# Side-chain substitutions in a minibinder against hemagglutinin

The target was hemagglutinin from Gammaproteobacteria.

Target sequence: MWVHNADCCGNHISSIVKQDELLLREARKLSQQESQGINQMMEQIKKGNENPGIGTGVYHGITEFRHRNGGRIYARKTANGWEVLGYSGKGNQAKVWTRLKELYGR

Starting binder sequence: MKTAVQLWLEFQEIADKYNDRIVEELKGSGNKELAIEVNDAHMIMMSYIEDIATEIEEKLEAQ

Computed backbone of the complex, before any changes:
Amino acid sequence: MWVHNADCCGNHISSIVKQDELLLREARKLSQQESQGINQMMEQIKKGNENPGIGTGVYHGITEFRHRNGGRIYARKTANGWEVLGYSGKGNQAKVWTRLKELYGR
Amino acid sequence: MKTAVQLWLEFQEIADKYNDRIVEELKGSGNKELAIEVNDAHMIMMSYIEDIATEIEEKLEAQ
């Protein structure tokens, strides 16, 4: 979903994960710990922290935020904040990365 | 020939296997703090390998 619901005073975060069956399936595989780590990183990203975990990677304009618990957020920078493209955990990041390259890579 | 991403995935699979065994052994022997430290280092090292592989692939695609 391409969300228009930016708040006036912080990073806007939108997600399209629900629009792609492979990305949804892989996101559903997240463990409780991985989901908790992702939620922690999301709160830091909303506050403007661009390195909320153990580091970030960038590939084809897509940023991967990395949590020590294995959770990953894939996003691209927008004028108002970040557009979340997908999630992964430990072990399925390559599958998610491959799909994101197919959908958004050029 | 294998791509940098294929090499990364193969390396990570092996590294994850041994890290999981080491972490579980440390937890089972009461060394929980060391288990956390080992796992943290492992995750950071895997991030370095991921960065290397994706940078190589991006540079090759730009040629």

All structures and outcomes described here were computed predictions, not measurements.

1. With D16Y+S47Y, the binder was predicted to hold the target more loosely. In the parent sequence, D16 on helix 1 lay against target K90, and S47 on helix 2 against target R66. Aromatic rings may have crowded these sites, but the mutant could not be placed reliably, and neither substitution was kept.

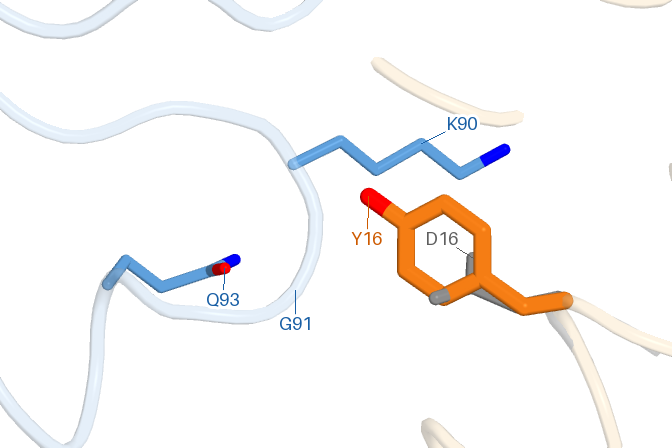
D16Y, overlaid on the parent pose near target K90, G91 and Q93, with the old side chain gray, the new one orange and target residues blue. The close-ups each come from a single predicted structure, whose polar contacts are dashed; the discussion ignores those that don't recur across predictions.

2. The computed consequence of W8F+D40P was weakened binding, and the parent sequence stood. Binder W8 had rested on target Q93, while D40 had formed a salt bridge with target R68. Proline removed that charge and may have distorted helix 2, although no dependable complex emerged to confirm this.

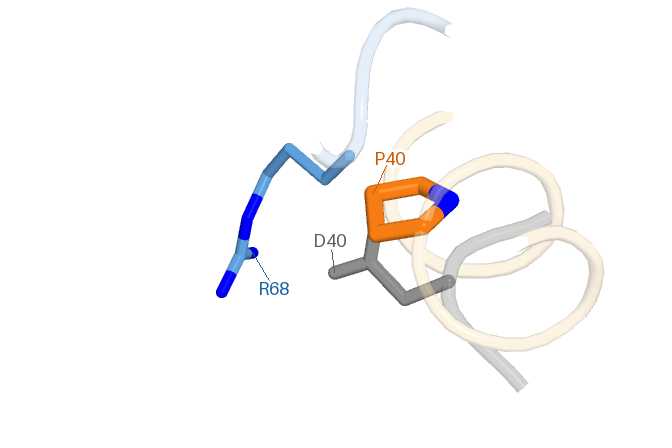
D40P, overlaid on the parent pose beside target R68.

3. Modelling indicated that L9Y+D51H weakened the interface, and the pair was dropped. Binder L9 had packed against target A94, and D51 had paired with target R66. The mutant's placement was uncertain, so either the added bulk or the missing carboxylate could have been responsible.

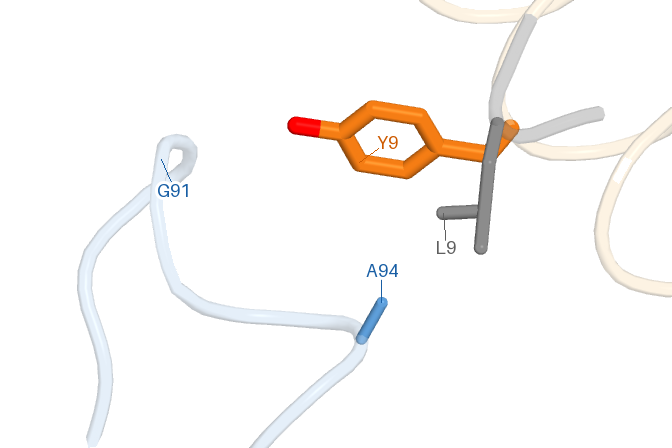
L9Y near target G91 and A94.

4. The S47W+E61S substitutions compromised predicted affinity and were not retained. Binder E61 had hydrogen-bonded to target Y59 and H60 and formed a salt bridge with K101, interactions that a short, neutral serine would struggle to reproduce. Tryptophan may also have been too large beside target R66, but its contacts remained unresolved.

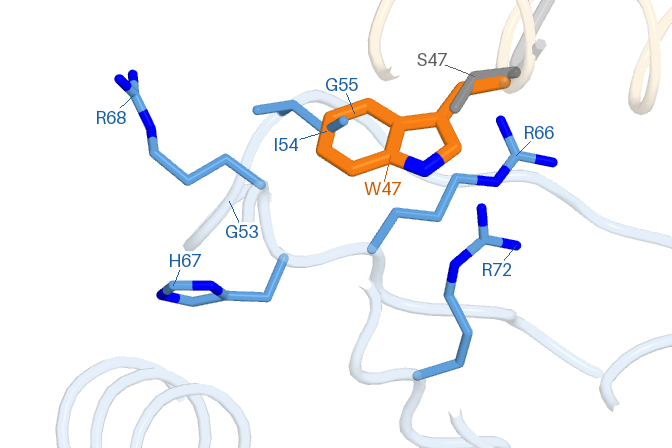
S47W, overlaid on the parent pose near target I54, R66, H67, R68 and R72.

5. Under E50G+E57V, modelled binding was worse, leaving the parent sequence unchanged. Binder E50 had formed salt bridges with target R66 and R72 while lying close to the like-charged E64, and binder E57 had leaned on target Y59. Glycine and valine both favor helices less than glutamate does, a possible explanation in the absence of a reliable bound structure.

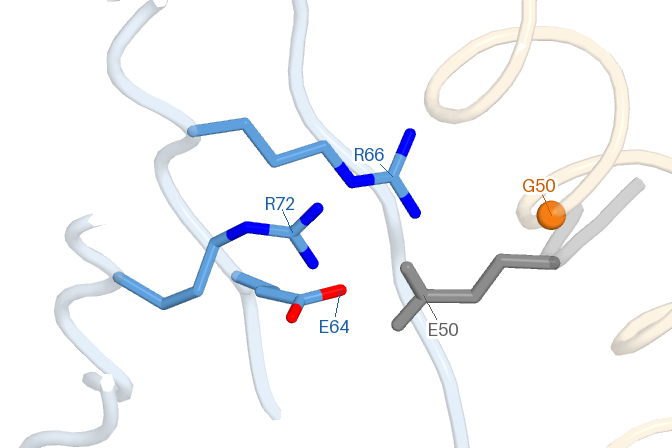
E50G, overlaid on the parent pose among target E64, R66 and R72.

6. With S47F+D51L, the binder was expected to bind more loosely, and both substitutions were discarded. Binder S47 had touched target R66, and D51 had formed a salt bridge with it. The new contacts were uncertain, but larger nonpolar groups plausibly made poor neighbors for the charged end of that arginine.

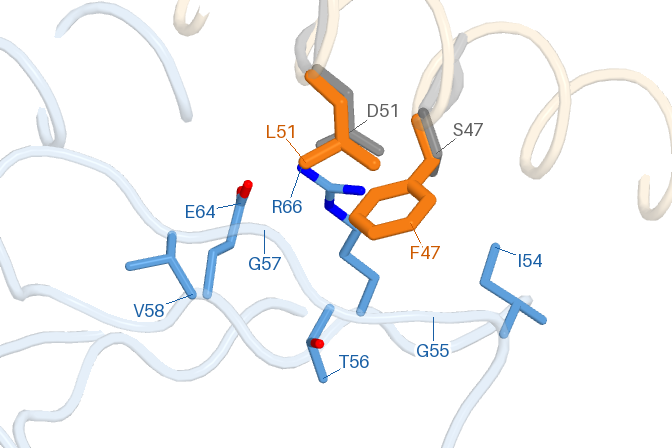
S47F+D51L, overlaid on the parent pose near target I54 to V58, E64 and R66.

7. The predicted consequence of L9K+S47F was weaker binding, so the parent sequence remained. Lysine introduced a charge where binder L9 had met the methyl group of target A94, and phenylalanine replaced the serine beside target R66. No convincing binding mode was found. Every aromatic tried at position 47 had accompanied a loss, suggesting limited room, though none was tested alone.

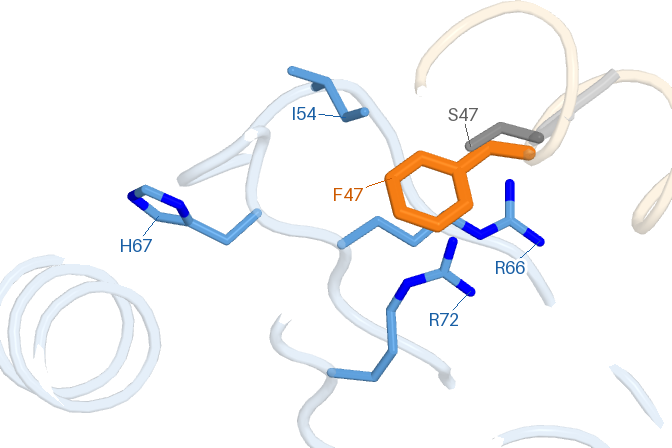
S47F, overlaid on the parent pose near target I54, R66, H67 and R72.

8. Modelling indicated that E50Q strengthened the interface. Binder position 50 gave up its salt bridges to target R66 and R72 and instead hydrogen-bonded to target E64, R72 and Q93. Glutamine has the reach of glutamate but is neutral and can donate hydrogen bonds, so it probably turned repulsion from E64 into attraction. This mutant became the parent sequence.

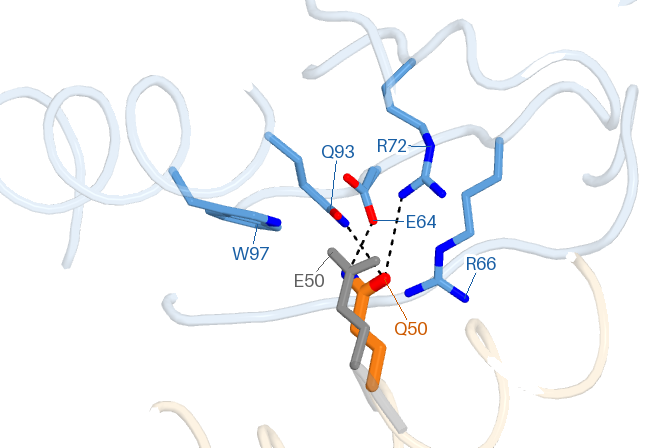
E50Q among target E64, R66, R72, Q93 and W97.

9. The T3S+E57D substitutions boosted predicted affinity and were carried forward. Binder position 3, in a loop, made no persistent target contact before or after, and position 57 only grazed target Y59 with either side chain. Elsewhere, binder V5 came to rest on Y59, and S47 exchanged packing against target R66 for hydrogen bonding, including through backbone. A small shift in seating may have helped, but the substituted residues' own contacts did not explain the gain.

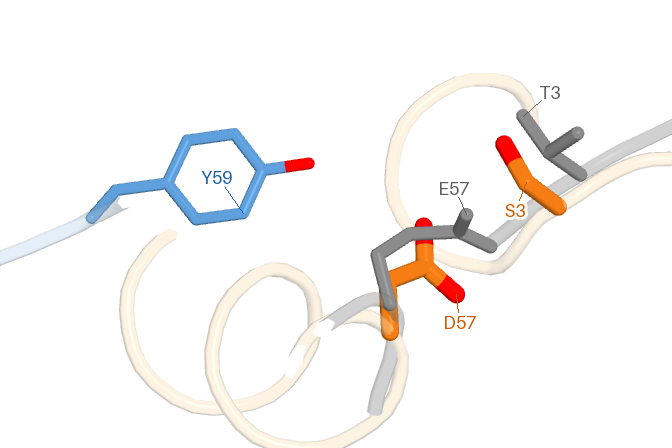
T3S+E57D, shown with target Y59.

10. Under W8H+Q12L, computed binding was far worse, and the pair was rejected. Binder W8 had packed against target Q93, while Q12 had lain along target K90 and hydrogen-bonded to both K90 and Q93. A leucine side chain cannot make such bonds, but without a trustworthy complex its effect could not be separated from that of histidine.

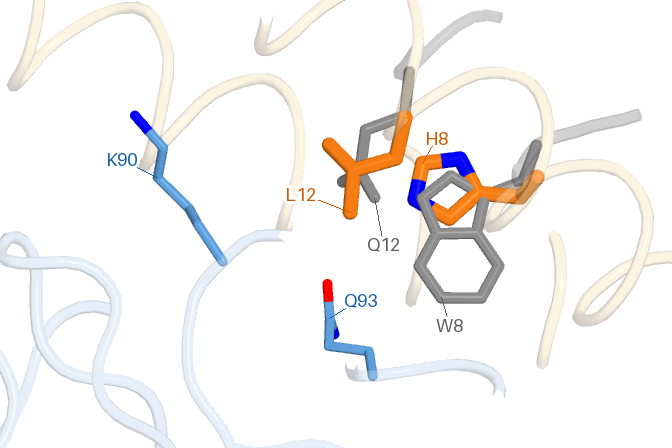
W8H+Q12L near target K90 and Q93.

11. With E58P+E61M, the binder was predicted to hold the target much more loosely, and neither substitution was kept. Binder E58 had rested on target Y59 and hydrogen-bonded to the backbone of H60, a residue that binder E61 also engaged by hydrogen bonding. Proline may have disrupted the end of helix 2 while methionine removed a polar partner, though the mutant's position was unresolved.

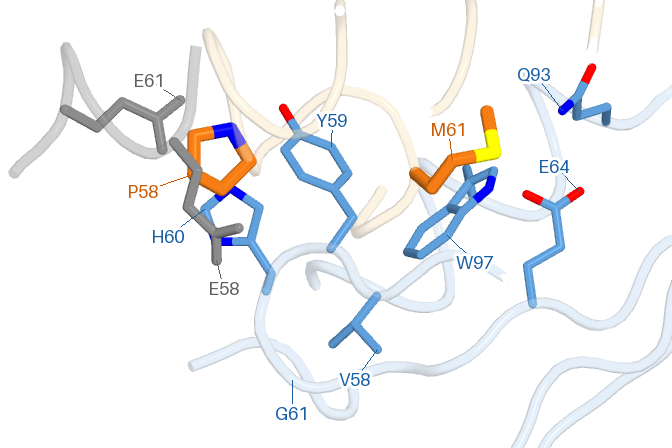
E58P+E61M, overlaid on the parent pose with target V58, Y59, H60 and W97.

12. The modelled consequence of Q50R+E61D was greatly weakened binding, and the parent sequence stood. Binder Q50 had hydrogen-bonded to target E64, R66, R72 and Q93, and E61 to target H60. No reliable placement was obtained. Arginine may have been repelled by R66 and R72, and the shorter aspartate may have fallen short of H60.

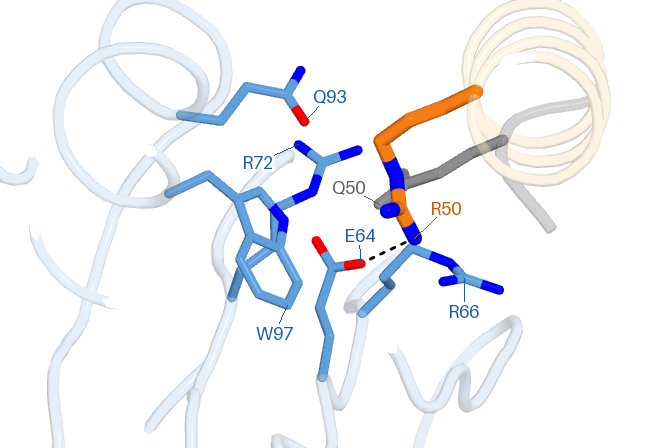
Q50R among target E64, R66, R72, Q93 and W97.

13. Modelling indicated that T54K severely weakened the interface, and it was discarded. Binder T54 had packed against target Y59. Lysine kept that contact, reached target W97 and formed a salt bridge with E64, but also brought its positive charge near target R66. The contact of binder V5 with Y59 and the backbone hydrogen bond between binder S47 and R66 disappeared. Repulsion and disturbed seating apparently outweighed the new ion pair.

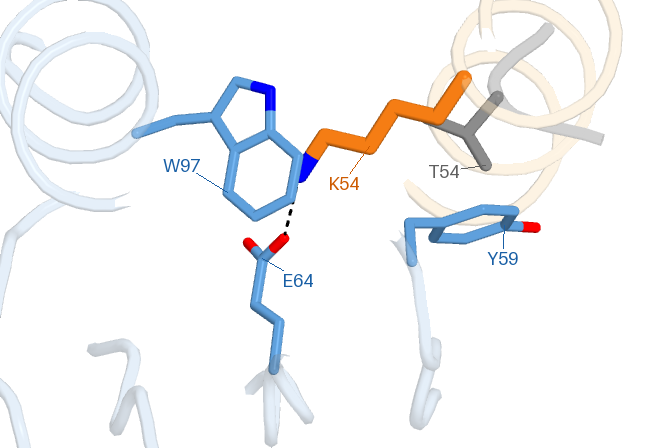
T54K near target Y59, E64 and W97.

14. The W8F+Q50M substitutions greatly boosted predicted affinity and entered the parent sequence. Binder M50 traded glutamine's hydrogen bonds for packing against target R66 and W97. F8 made no lasting target contact, and binder L9 now touched Q93, the target residue that W8 had covered. At target K90, binder Q12 lost contact, D16 changed from a salt bridge to packing, and D20 gained a salt bridge. Flexible, nonpolar methionine plausibly suited the indole of W97 and the aliphatic stem of R66, but the gain could not be assigned to either substitution alone.

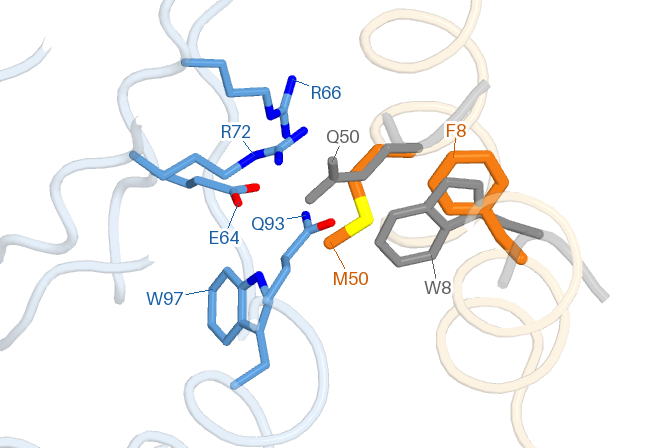
W8F+Q50M with target E64, R66, R72, Q93 and W97.

15. Under Q12N+D51I, predicted binding was far worse, and the pair was dropped. Binder Q12 had hydrogen-bonded to target Q93, which asparagine may have been too short to reach, and isoleucine could not replace the salt bridge from D51 to target R66. The bound geometry was uncertain, as in the earlier double mutants lacking D51.

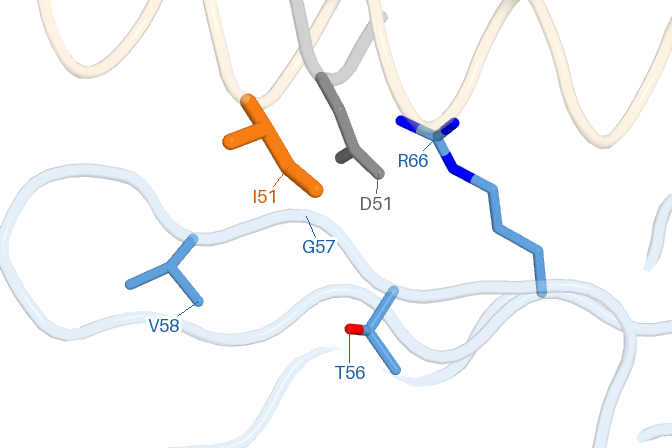
D51I near target T56, G57, V58 and R66.

16. With Q12Y+E61N, the binder was expected to bind much more loosely, and the parent sequence was retained. Binder Q12 and E61 had hydrogen-bonded to target Q93 and H60, respectively. Both replacements were polar, so altered size and reach may have mattered, but no dependable complex showed how.

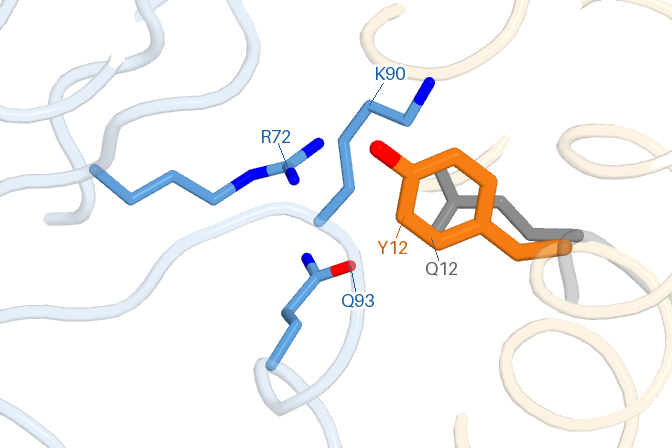
Q12Y, overlaid on the parent pose near target R72, K90 and Q93.

The best design was mutant 14, which differed from the start by T3S+W8F+E50M+E57D and was predicted to bind far better, with a confidently modelled interface.

Final binder sequence: MKSAVQLFLEFQEIADKYNDRIVEELKGSGNKELAIEVNDAHMIMMSYIMDIATEIDEKLEAQ

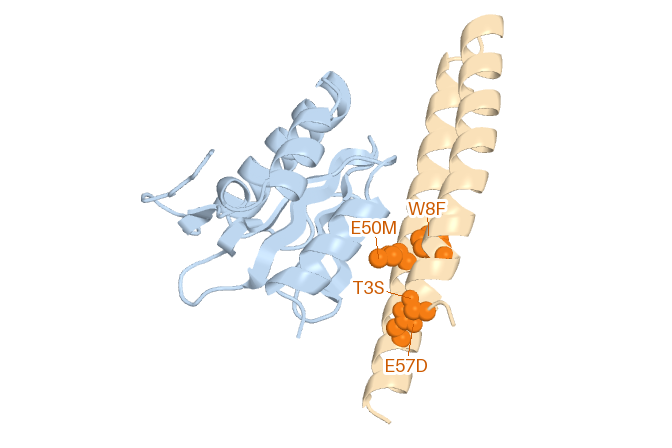
The final complex, with the target pale blue, the binder pale orange and the side chains that differ from the start as orange spheres.

The predictions favored a binder whose helix 2 complemented target R66 and its surroundings: a small hydrogen-bonding serine at 47, a carboxylate at 51, and a neutral, flexible side chain at 50. Glutamine improved on glutamate there, and methionine, together with F8, did best. Farther along, binder V5, T54, D57 and E58 gathered around target Y59, while E58 and E61 hydrogen-bonded to target H60. In the other direction, the acidic binder residues D20 and D40 paired with target K90 and R68, supported by packing from D16 and M43, and binder I44 met target I54. On helix 1, aliphatic L9 and the amide of Q12 engaged the target helix bearing Q93 and A94.

The clearest feature to avoid was charge placed beside like charge, as with E50 near target E64 or K54 near target R66, even when a salt bridge came with it. On the weaker evidence of double mutants, the predictions also disfavored aromatics at 47, arginine or glycine at 50, proline in helix 2, and replacement of L9, Q12, D51 or E61.